The target is a DUF1492 domain-containing protein from Eubacteriales, or possibly one domain of it.

Target sequence: MSDVIGTLERARTMELEISTQVEHIERLHRIANRAQNSSAYAQEVVNKLARLERQLNDDIDRMCDAKADALRYISYLSGEERSVIEGYYILAKSWQQLSYDLYMSERRVYMLRKSGLNKLLERFGGDFPGYGGISAAAR

Starting nanobody, numbered sequentially along the chain: QVQLVESGGGLVQSGDSLRLSCTASGRTLNAFLRGWYRQAPGKRRELVADILGERSTNYADSVKGRFTISRDNTKDTVYLQMNSLKPEDTAVYYCNAEDEPTFRSYWGKGTQVTVSS

Predicted starting complex, target first:
């Protein structure tokens, strides 16, 4: 059984983690560049960079797989719902970034993401991961 | 296991103010949409106000200009400031949260607000 929400969330999480790693590696390149002449320190930074870049390549491969899985689900959506779901999960945009980029209110972005997810769950999902926590306090 | 706990209700006079609070406890809610609903005797539960994120608010027409919703995410708390209260505001007030990523709704047990003329 595929977990629609889990698949979408994994794609977003991996995109965010890889973006963070890219920034870290870029910072280390700047440090190594400024330390040009110091043999011991510069060599230690270069060695760390090589390790991190190999790890990054492996993570990128796994991220591409996660995004392909997510895109199979997303392909059932169209229009504004697809734009919001793809922007949020594949491009890892915040809802504020989506609101700006798509010329939509933040409330409309939220409602479109909710509607798109519900459609995917109805089409592909089993039971929701939650259960009867519906409040009795309203009575 | 999430609990929403309302506080701040009570009996007040027409024209008075009250501030309701709703705090989530148990696990941290990832609830982007938080809100307040009310139900008067013999009436259907209605939306009073909600807040999406930090600043996107929505109000029922009957409370615009009098009520203000806000949130403090460091305390996992949402507030409803109710000014210029009227007898028709008398109801049980329920807080609500929609938890991400499932958009599942959670409800508090309610707090009574009674406005006498």
């Amino acid at each position: 059984m595929s977990d629609v929400i889990g698949t979408l969330e994994r794609a977003r999480t991996m995109e965010l983690e890889i973006s963070t790693q890219v920034e870290h590696i870029e910072r280390l390149h700047r440090i190594a560049n400024r330390a040009q002449n110091s043999s011991a320190y510069a060599q230690e930074v270069v060695n760390k960079l090589a390790r991190l870049e190999r790890q990054l390549n492996d993570d990128i491969d796994r991220m591409c797989d996660a995004k392909a899985d997510a895109l199979r689900y997303i392909s059932y959506l169209s229009g504004e719902e697809r734009s919001v779901i793809e922007g949020y999960y594949i491009l890892a945009k915040s809802w504020q970034q989506l609101s700006y980029d798509l010329y939509m209110s933040e409330r409309r972005v939220y409602m479109l993401r909710k509607s798109g997810l519900n459609k995917l769950l109805e089409r592909f999902g089993g039971d929701f991961p939650g259960y009867g926590g519906i409040s009795a306090a309203a009575r | 296991q999430v609990q929403l706990v309302e506080s701040g209700g009570g009996l007040v006079q027409s024209g008075d103010s009250l501030r309701l609070s709703c705090t989530a406890s148990g696990r941290t809610l990832n609830a982007f949409l938080r809100g307040w609903y009310r139900q008067a005797p013999g009436k259907r539960r209605e939306l009073v106000a909600d807040i999406l994120g930090e600043r996107s608010t929505n109000y029922a027409d009957s409370v615009k200009g009098r009520f203000t919703i806000s949130r403090d995410n460091t305390k996992d708390t949402v507030y409803l400031q109710m000014n210029s209260l009227k007898p028709e505001d008398t109801a049980v007030y329920y807080c609500n949260a929609e938890d991400e990523p499932t958009f599942r709704s959670y409800w508090g047990k309610g707090t009574q607000v009674t406005v006498s003329s």

All structures and outcomes described here are computed predictions, and none comes from an experiment.

The first mutant, F32A+L52R, is predicted to destabilize the complex severely. In the starting design, which serves as the parent, binder Phe32 in CDR1 lies against target Trp95 and Tyr110, while binder Leu52 in CDR2 rests on target Glu106, Arg107 and Tyr110. The mutant has no reliable placement on the target. Alanine removes most of a packing surface, and arginine brings a positive charge up to Arg107, so either swap could be responsible.

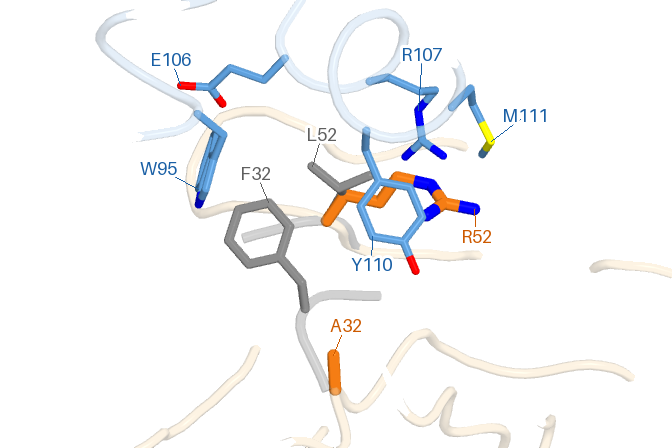
F32A+L52R overlaid on the parent's pose near target Trp95, Arg107 and Tyr110, with old side chains in gray, new ones in orange and target residues in blue. Dashes in these pictures mark polar contacts in a single prediction; the description keeps to bonds found in a majority of the models.

With P101V, predicted affinity increases. Binder Pro101 in CDR3 touches Ile5 and Glu9 on a helix near the target's N-terminus, and valine keeps only the Glu9 contact. Next door, binder Glu100 trades its salt bridge with target Arg113 for a backbone hydrogen bond to the same residue. The contacts alone don't explain the gain, though releasing the proline's constraint may let the loop settle more comfortably. This mutant becomes the parent.

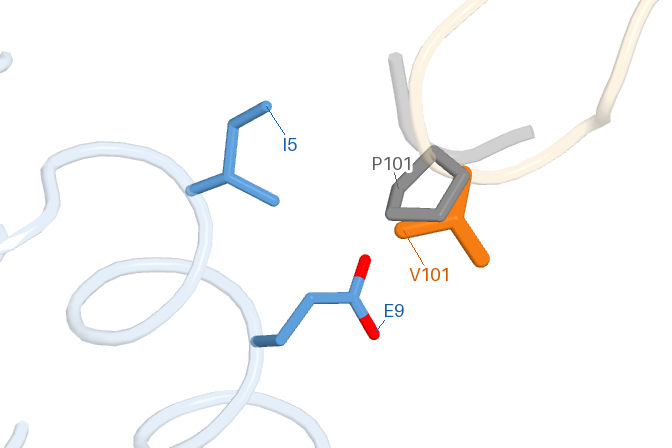
P101V beside target Ile5 and Glu9.

L52T+D99P+E100D+R104K underperforms in silico by a wide margin. Binder Asp99 only grazes target Tyr110, and binder Arg104 has no lasting partner, but the other swaps alter working residues. Threonine offers less surface than Leu52 to target Arg107 and Tyr110, and position 100 carries the backbone hydrogen bond to target Arg113. A proline just before it could also reshape CDR3. No dependable pose emerges to separate these possibilities, and the parent stays.

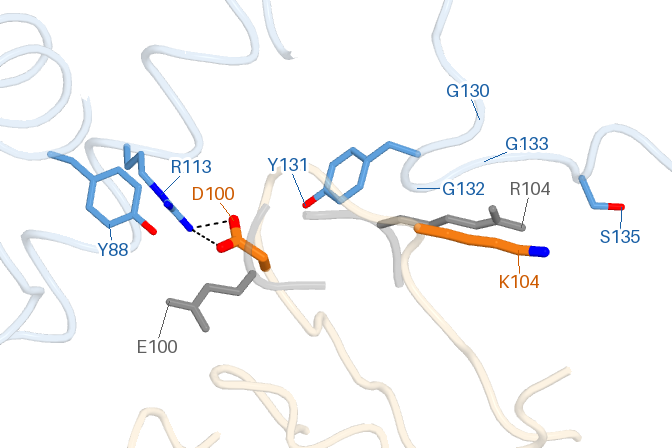
E100D and R104K, from the four-swap mutant, with target residues including Tyr88, Arg113 and Tyr131.

For F32Y+E100Y+R104E+S105Q, predicted affinity falls sharply, and the binder's position becomes uncertain. Binder residues 104 and 105 have no steady hold on the target in the parent. The tyrosines are easier to suspect, since one adds a hydroxyl where Phe32 meets target Trp95 and Tyr110, and the other puts a large ring near target Arg113. Still, the result judges only the combination, which is dropped.

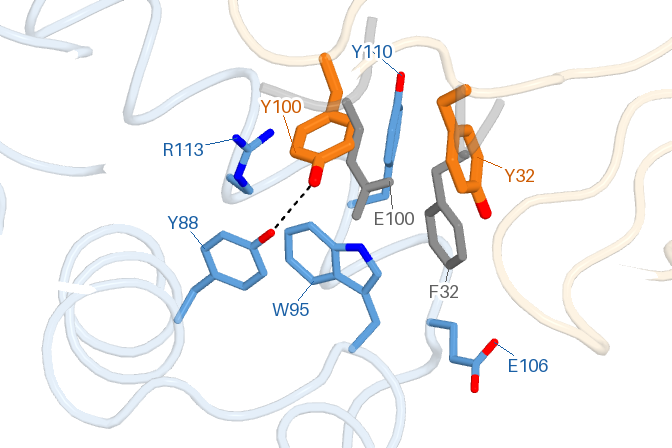
F32Y and E100Y among target Tyr88, Trp95, Tyr110 and Arg113.

S56D+F103H is predicted to stabilize the complex. Binder Ser56 in CDR2 already makes a backbone hydrogen bond to target Arg107. Aspartate keeps it, packs against the arginine and forms a salt bridge, joining binder Asp50 around that positive charge.

In CDR3, Phe103 lies across target Tyr110, Arg113, Lys114 and Leu117. Histidine stays on Lys114 and Leu117, leaves the other two, and picks up target Ile5 as binder Thr102 lets go of it. Its ring also hydrogen bonds to target Asn118, which a phenyl ring cannot do. Both swaps add plausible polar interactions, so neither takes sole credit, and both go into the new parent.

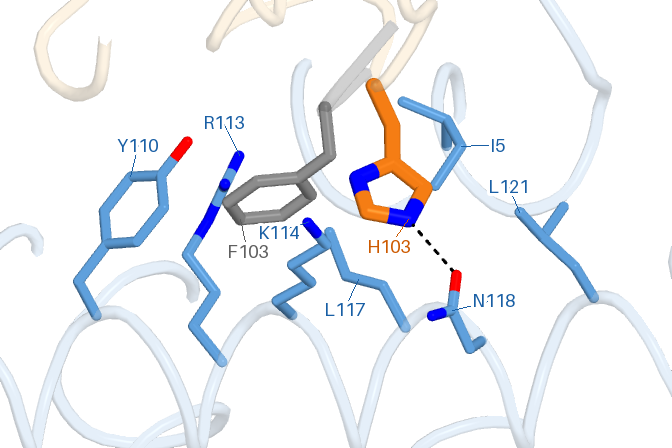
F103H with target Ile5, Tyr110, Lys114, Leu117 and Asn118.

E98Q is predicted to destabilize the complex greatly. In the parent, Glu98 of CDR3 hydrogen bonds to target Tyr110 and lies against target Lys114. Glutamine has nearly the same shape and can still form hydrogen bonds, yet the mutant finds no convincing pose. The likely loss is the negative charge, which suits both the tyrosine hydroxyl and the neighboring lysine. Glu98 is retained.

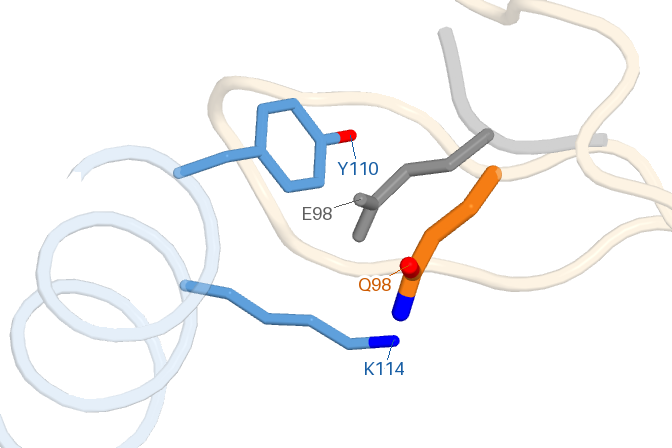
E98Q overlaid on the parent's pose beside target Tyr110 and Lys114.

H103D also underperforms heavily in silico. Binder His103 packs against target Ile5, Lys114 and Leu117 while bonding to Asn118, and with aspartate no binding mode is well defined. An acid might look attractive beside Lys114, but it is short and costly to bury against isoleucine and leucine. This site seems to value a ring's packing surface over an extra charge.

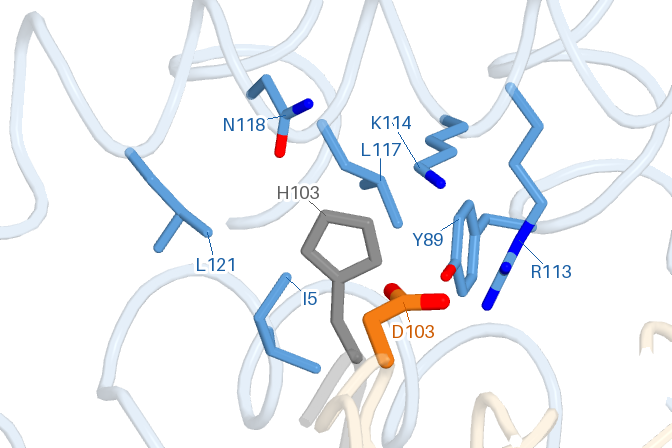
H103D overlaid on the parent's pose near target Ile5, Lys114, Leu117 and Asn118.

With F32Y+L52Y+T57W+H103R, predicted affinity drops steeply. The tyrosines enlarge binder residues that sit on target Tyr110, and tryptophan replaces a CDR2 threonine that only brushes target Arg107. Arginine at binder position 103 gives up the histidine ring and puts a positive charge by target Lys114. Crowding and repulsion are both reasonable guesses, but the mutant cannot be placed with confidence and is set aside.

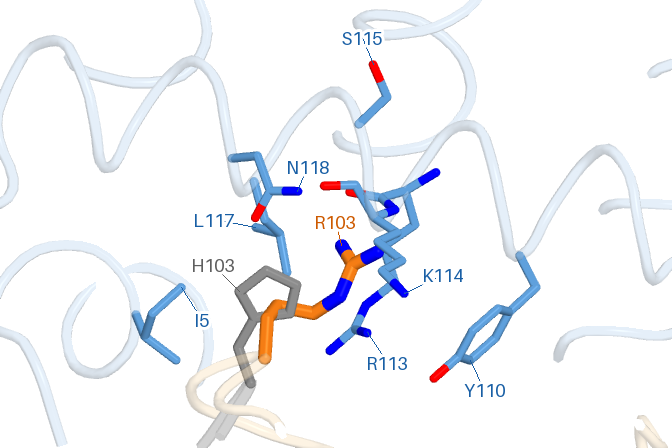
H103R, from the four-swap mutant, overlaid on the parent's pose near target Ile5, Lys114, Leu117 and Asn118.

The single swap E100R is predicted to destabilize the complex strongly. The parent's Glu100 holds target Arg113 through a backbone hydrogen bond, which in principle could survive a change of side chain. Even so, the mutant has no trustworthy pose. A long, positively charged residue probably sits badly next to Arg113, so the parent is unchanged.

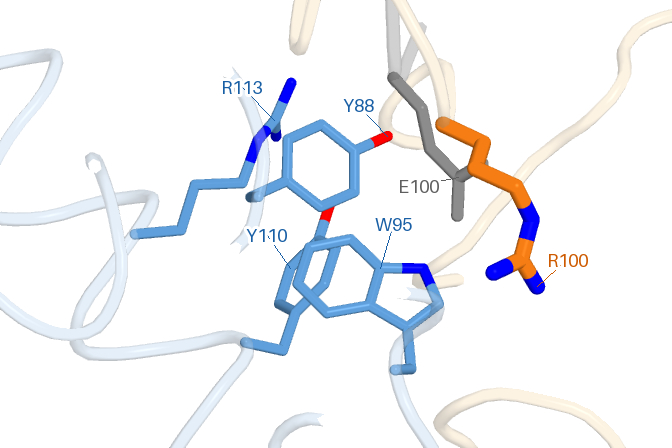
E100R overlaid on the parent's pose with target Tyr88, Trp95, Tyr110 and Arg113.

D50R brings a large decrease in predicted affinity. Binder Asp50 in CDR2 forms a salt bridge with target Arg107, and the swap turns that pair into like charges. The nanobody adopts a different pose, in which Arg50 has no steady contact with the target. This suggests that the salt bridge helps set the binder's orientation, and Asp50 stays.

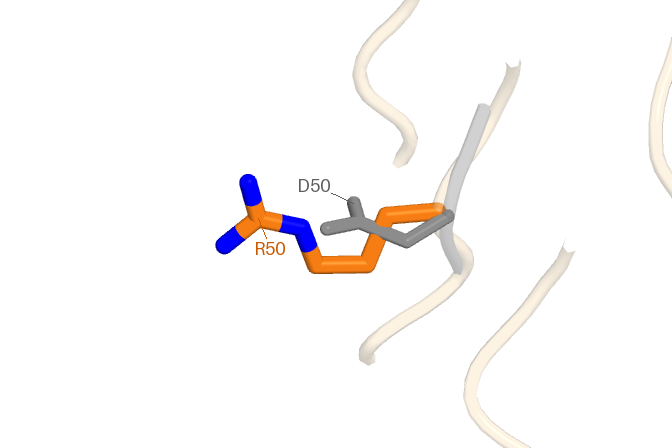
D50R with the parent overlaid on the mutant's pose, where no target residue is near enough to be drawn.

F32K+R34M+E100S+R104E outperforms the parent in silico. Binder Lys32 packs on target Trp95 and Tyr110 as the phenylalanine did, presumably through its long aliphatic stem, and its charge may interact favorably with the rings. Ser100 preserves the backbone hydrogen bond to target Arg113, so an acid is not required there. Binder position 34 has no steady target contact as either arginine or methionine.

The new interaction comes from binder Glu104, which hydrogen bonds to the backbone of target Met1 where Arg104 had no regular partner. Meanwhile binder Leu52 loses touch with target Glu106. R104E also appeared in an earlier mutant that fared badly, so its value cannot be read apart from its companions. All four swaps are carried forward.

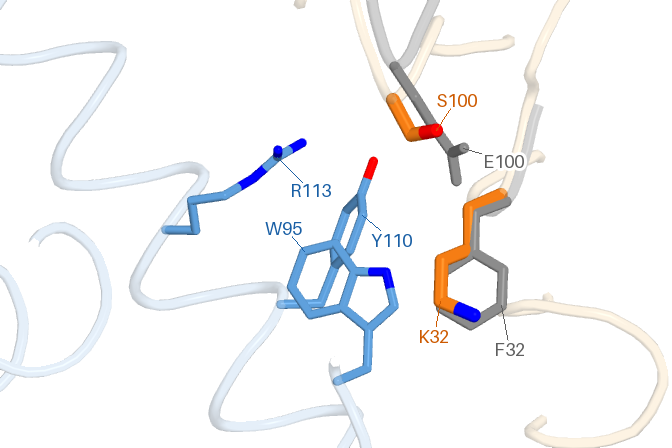
F32K and E100S near target Trp95, Tyr110 and Arg113, with the previous parent overlaid on the mutant's pose.

K32Q+L33E+D56Q+E98R is predicted to destabilize the complex drastically, leaving no credible pose. In the parent, binder Asp56 and Glu98 form salt bridges with target Arg107 and Lys114 respectively, and the mutant neutralizes one acid and reverses the other. It also shortens binder Lys32 and puts a charge where binder Leu33 packs on target Tyr110 and Met111. Any of these could hurt, although the result fits the earlier sensitivity of Glu98.

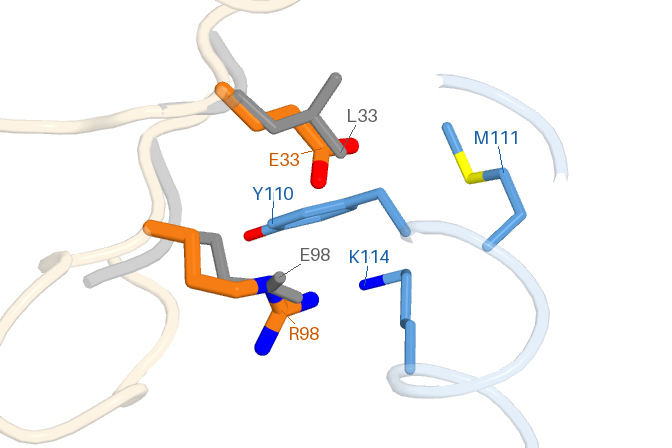
L33E and E98R overlaid on the parent's pose with target Tyr110, Met111 and Lys114.

With D56T+E104Q, predicted affinity is much lower. Both swaps remove a negative charge from the binder. Threonine cannot reproduce Asp56's salt bridge to target Arg107, and glutamine is probably a weaker partner than Glu104 for the backbone of target Met1. The modelled arrangement is too uncertain to show which matters more, and the parent keeps both acids.

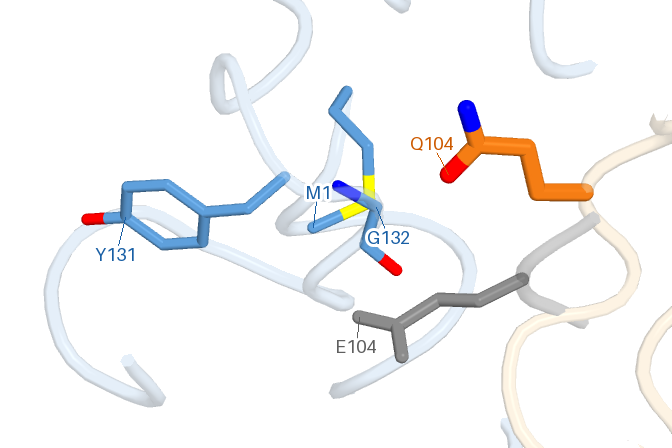
E104Q, from the two-swap mutant, with target Met1, Tyr131 and Gly132.

D50E underperforms markedly in silico. Binder Glu50 still forms the salt bridge that aspartate made with target Arg107, so the contacts don't account for the loss. Perhaps the extra methylene strains the geometry or crowds the site. Taken with D50R, this suggests that position 50 needs aspartate's length as well as its charge.

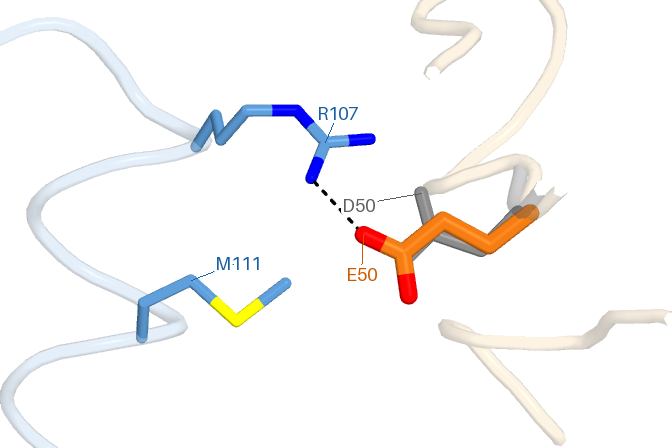
D50E beside target Arg107 and Met111.

For L33W+I51Y, the prediction is a much less stable complex. Binder Leu33 fits against target Tyr110 and Met111, whereas tryptophan keeps Tyr110 but exchanges Met111 for Lys114. Binder Ile51 has only a glancing contact with target Arg107, and tyrosine has no steady one. Elsewhere, binder Lys32 comes off target Trp95, and binder Glu104 loses its bond to target Met1. Losses so far apart suggest that the added bulk disturbs how the whole binder sits, and the pair is discarded.

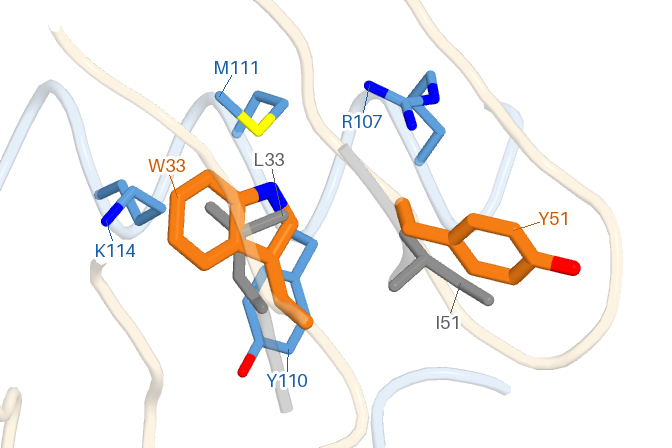
L33W+I51Y with target Arg107, Tyr110, Met111 and Lys114.

T57G leaves predicted affinity essentially unchanged. Binder position 57 only skims target Arg107 with either residue, and in the mutant the neighboring Asn58 comes to rest against that arginine. The threonine side chain appears to contribute little, but removing it offers no clear advantage, so the parent stands.

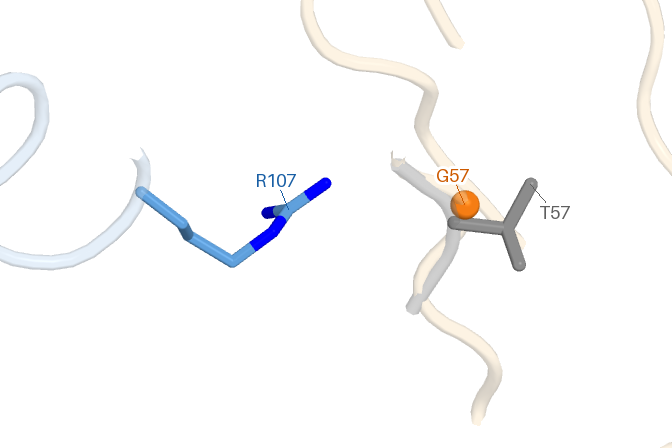
T57G beside target Arg107.

With V101I+H103F, predicted affinity decreases. Binder Ile101 touches target Glu9 just as valine does. The restored Phe103 returns to target Tyr110, Arg113, Lys114 and Leu117, giving up Ile5 and the hydrogen bond to Asn118. The pose shifts: binder Thr102 moves from target Met1 to Ile5, binder Leu33 leaves target Met111, and binder Glu104 no longer bonds to Met1. This fits the idea that histidine helps position CDR3, though the isoleucine may share responsibility. Neither swap is kept.

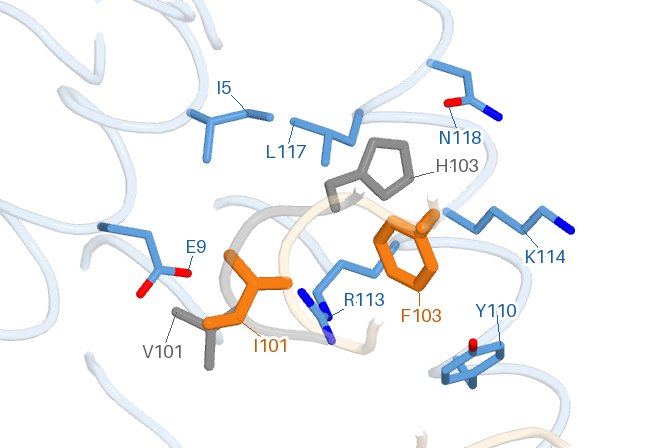
V101I+H103F with target residues including Ile5, Glu9, Tyr110, Leu117 and Asn118.

D56Y is predicted to destabilize the complex substantially. Binder Asp56 engages target Arg107 through packing, a backbone hydrogen bond and a salt bridge. Tyrosine can stack on arginine in other settings, but here no well-supported pose remains. Because serine was tolerated in earlier parents, the ring's bulk may matter along with the lost charge.

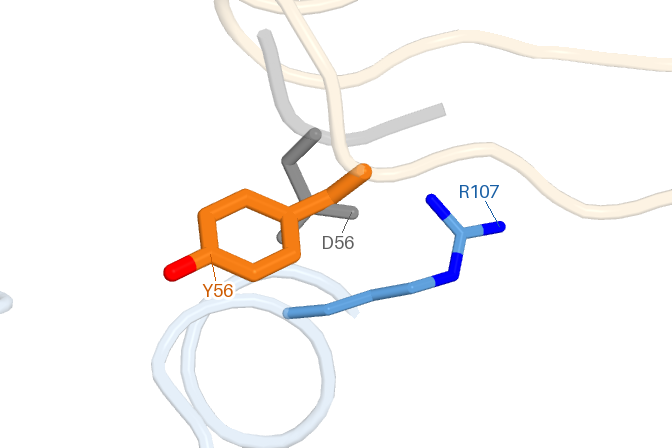
D56Y beside target Arg107.

The best design overall is therefore the parent established by F32K+R34M+E100S+R104E, which also carries P101V and S56D+F103H. It far outperforms the starting nanobody in silico, and its interface is predicted with confidence.

Final sequence: QVQLVESGGGLVQSGDSLRLSCTASGRTLNAKLMGWYRQAPGKRRELVADILGERDTNYADSVKGRFTISRDNTKDTVYLQMNSLKPEDTAVYYCNAEDSVTHESYWGKGTQVTVSS

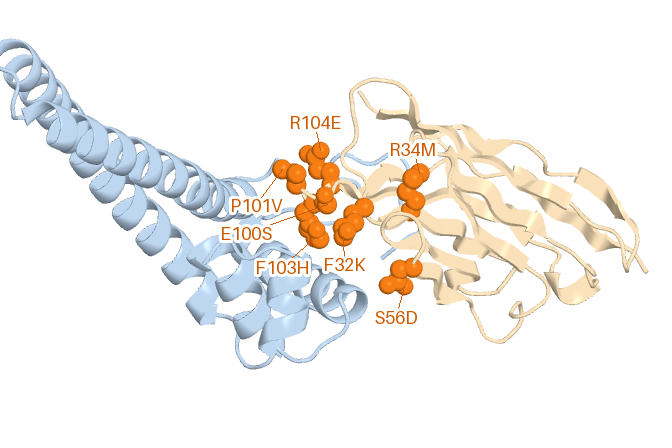
The final complex, with the target in pale blue, the binder in pale orange and the side chains that differ from the start as orange spheres.

The predictions favor a binder that meets the target's basic helical face, from Arg107 to Lys114, with well-placed acids. Aspartates at binder positions 50 and 56 pair with Arg107, and binder Glu98 links Tyr110 with Lys114. Around target Tyr110, the favored packing comes from leucines at binder positions 33 and 52, plus lysine or phenylalanine at 32, which also reaches target Trp95.

Further along CDR3, the models favor valine over proline at 101, against target Glu9. The best design has serine at 100, with a backbone bond to target Arg113, and histidine at 103, packing on target Ile5, Lys114 and Leu117 while bonding to Asn118. Its Thr102 and Glu104 reach target Met1. The evidence for Lys32, Ser100 and Glu104 comes only from combined swaps.

The predictions argue against arginine at binder positions 50 and 100, neutralizing Glu98, lengthening Asp50, an acid at 103 and tyrosine at 56. Larger aromatics at 33, 51 and 52 also look unpromising, though they were tried only in combination. On this surface, the right charge seems to help only when the side chain also has the right size.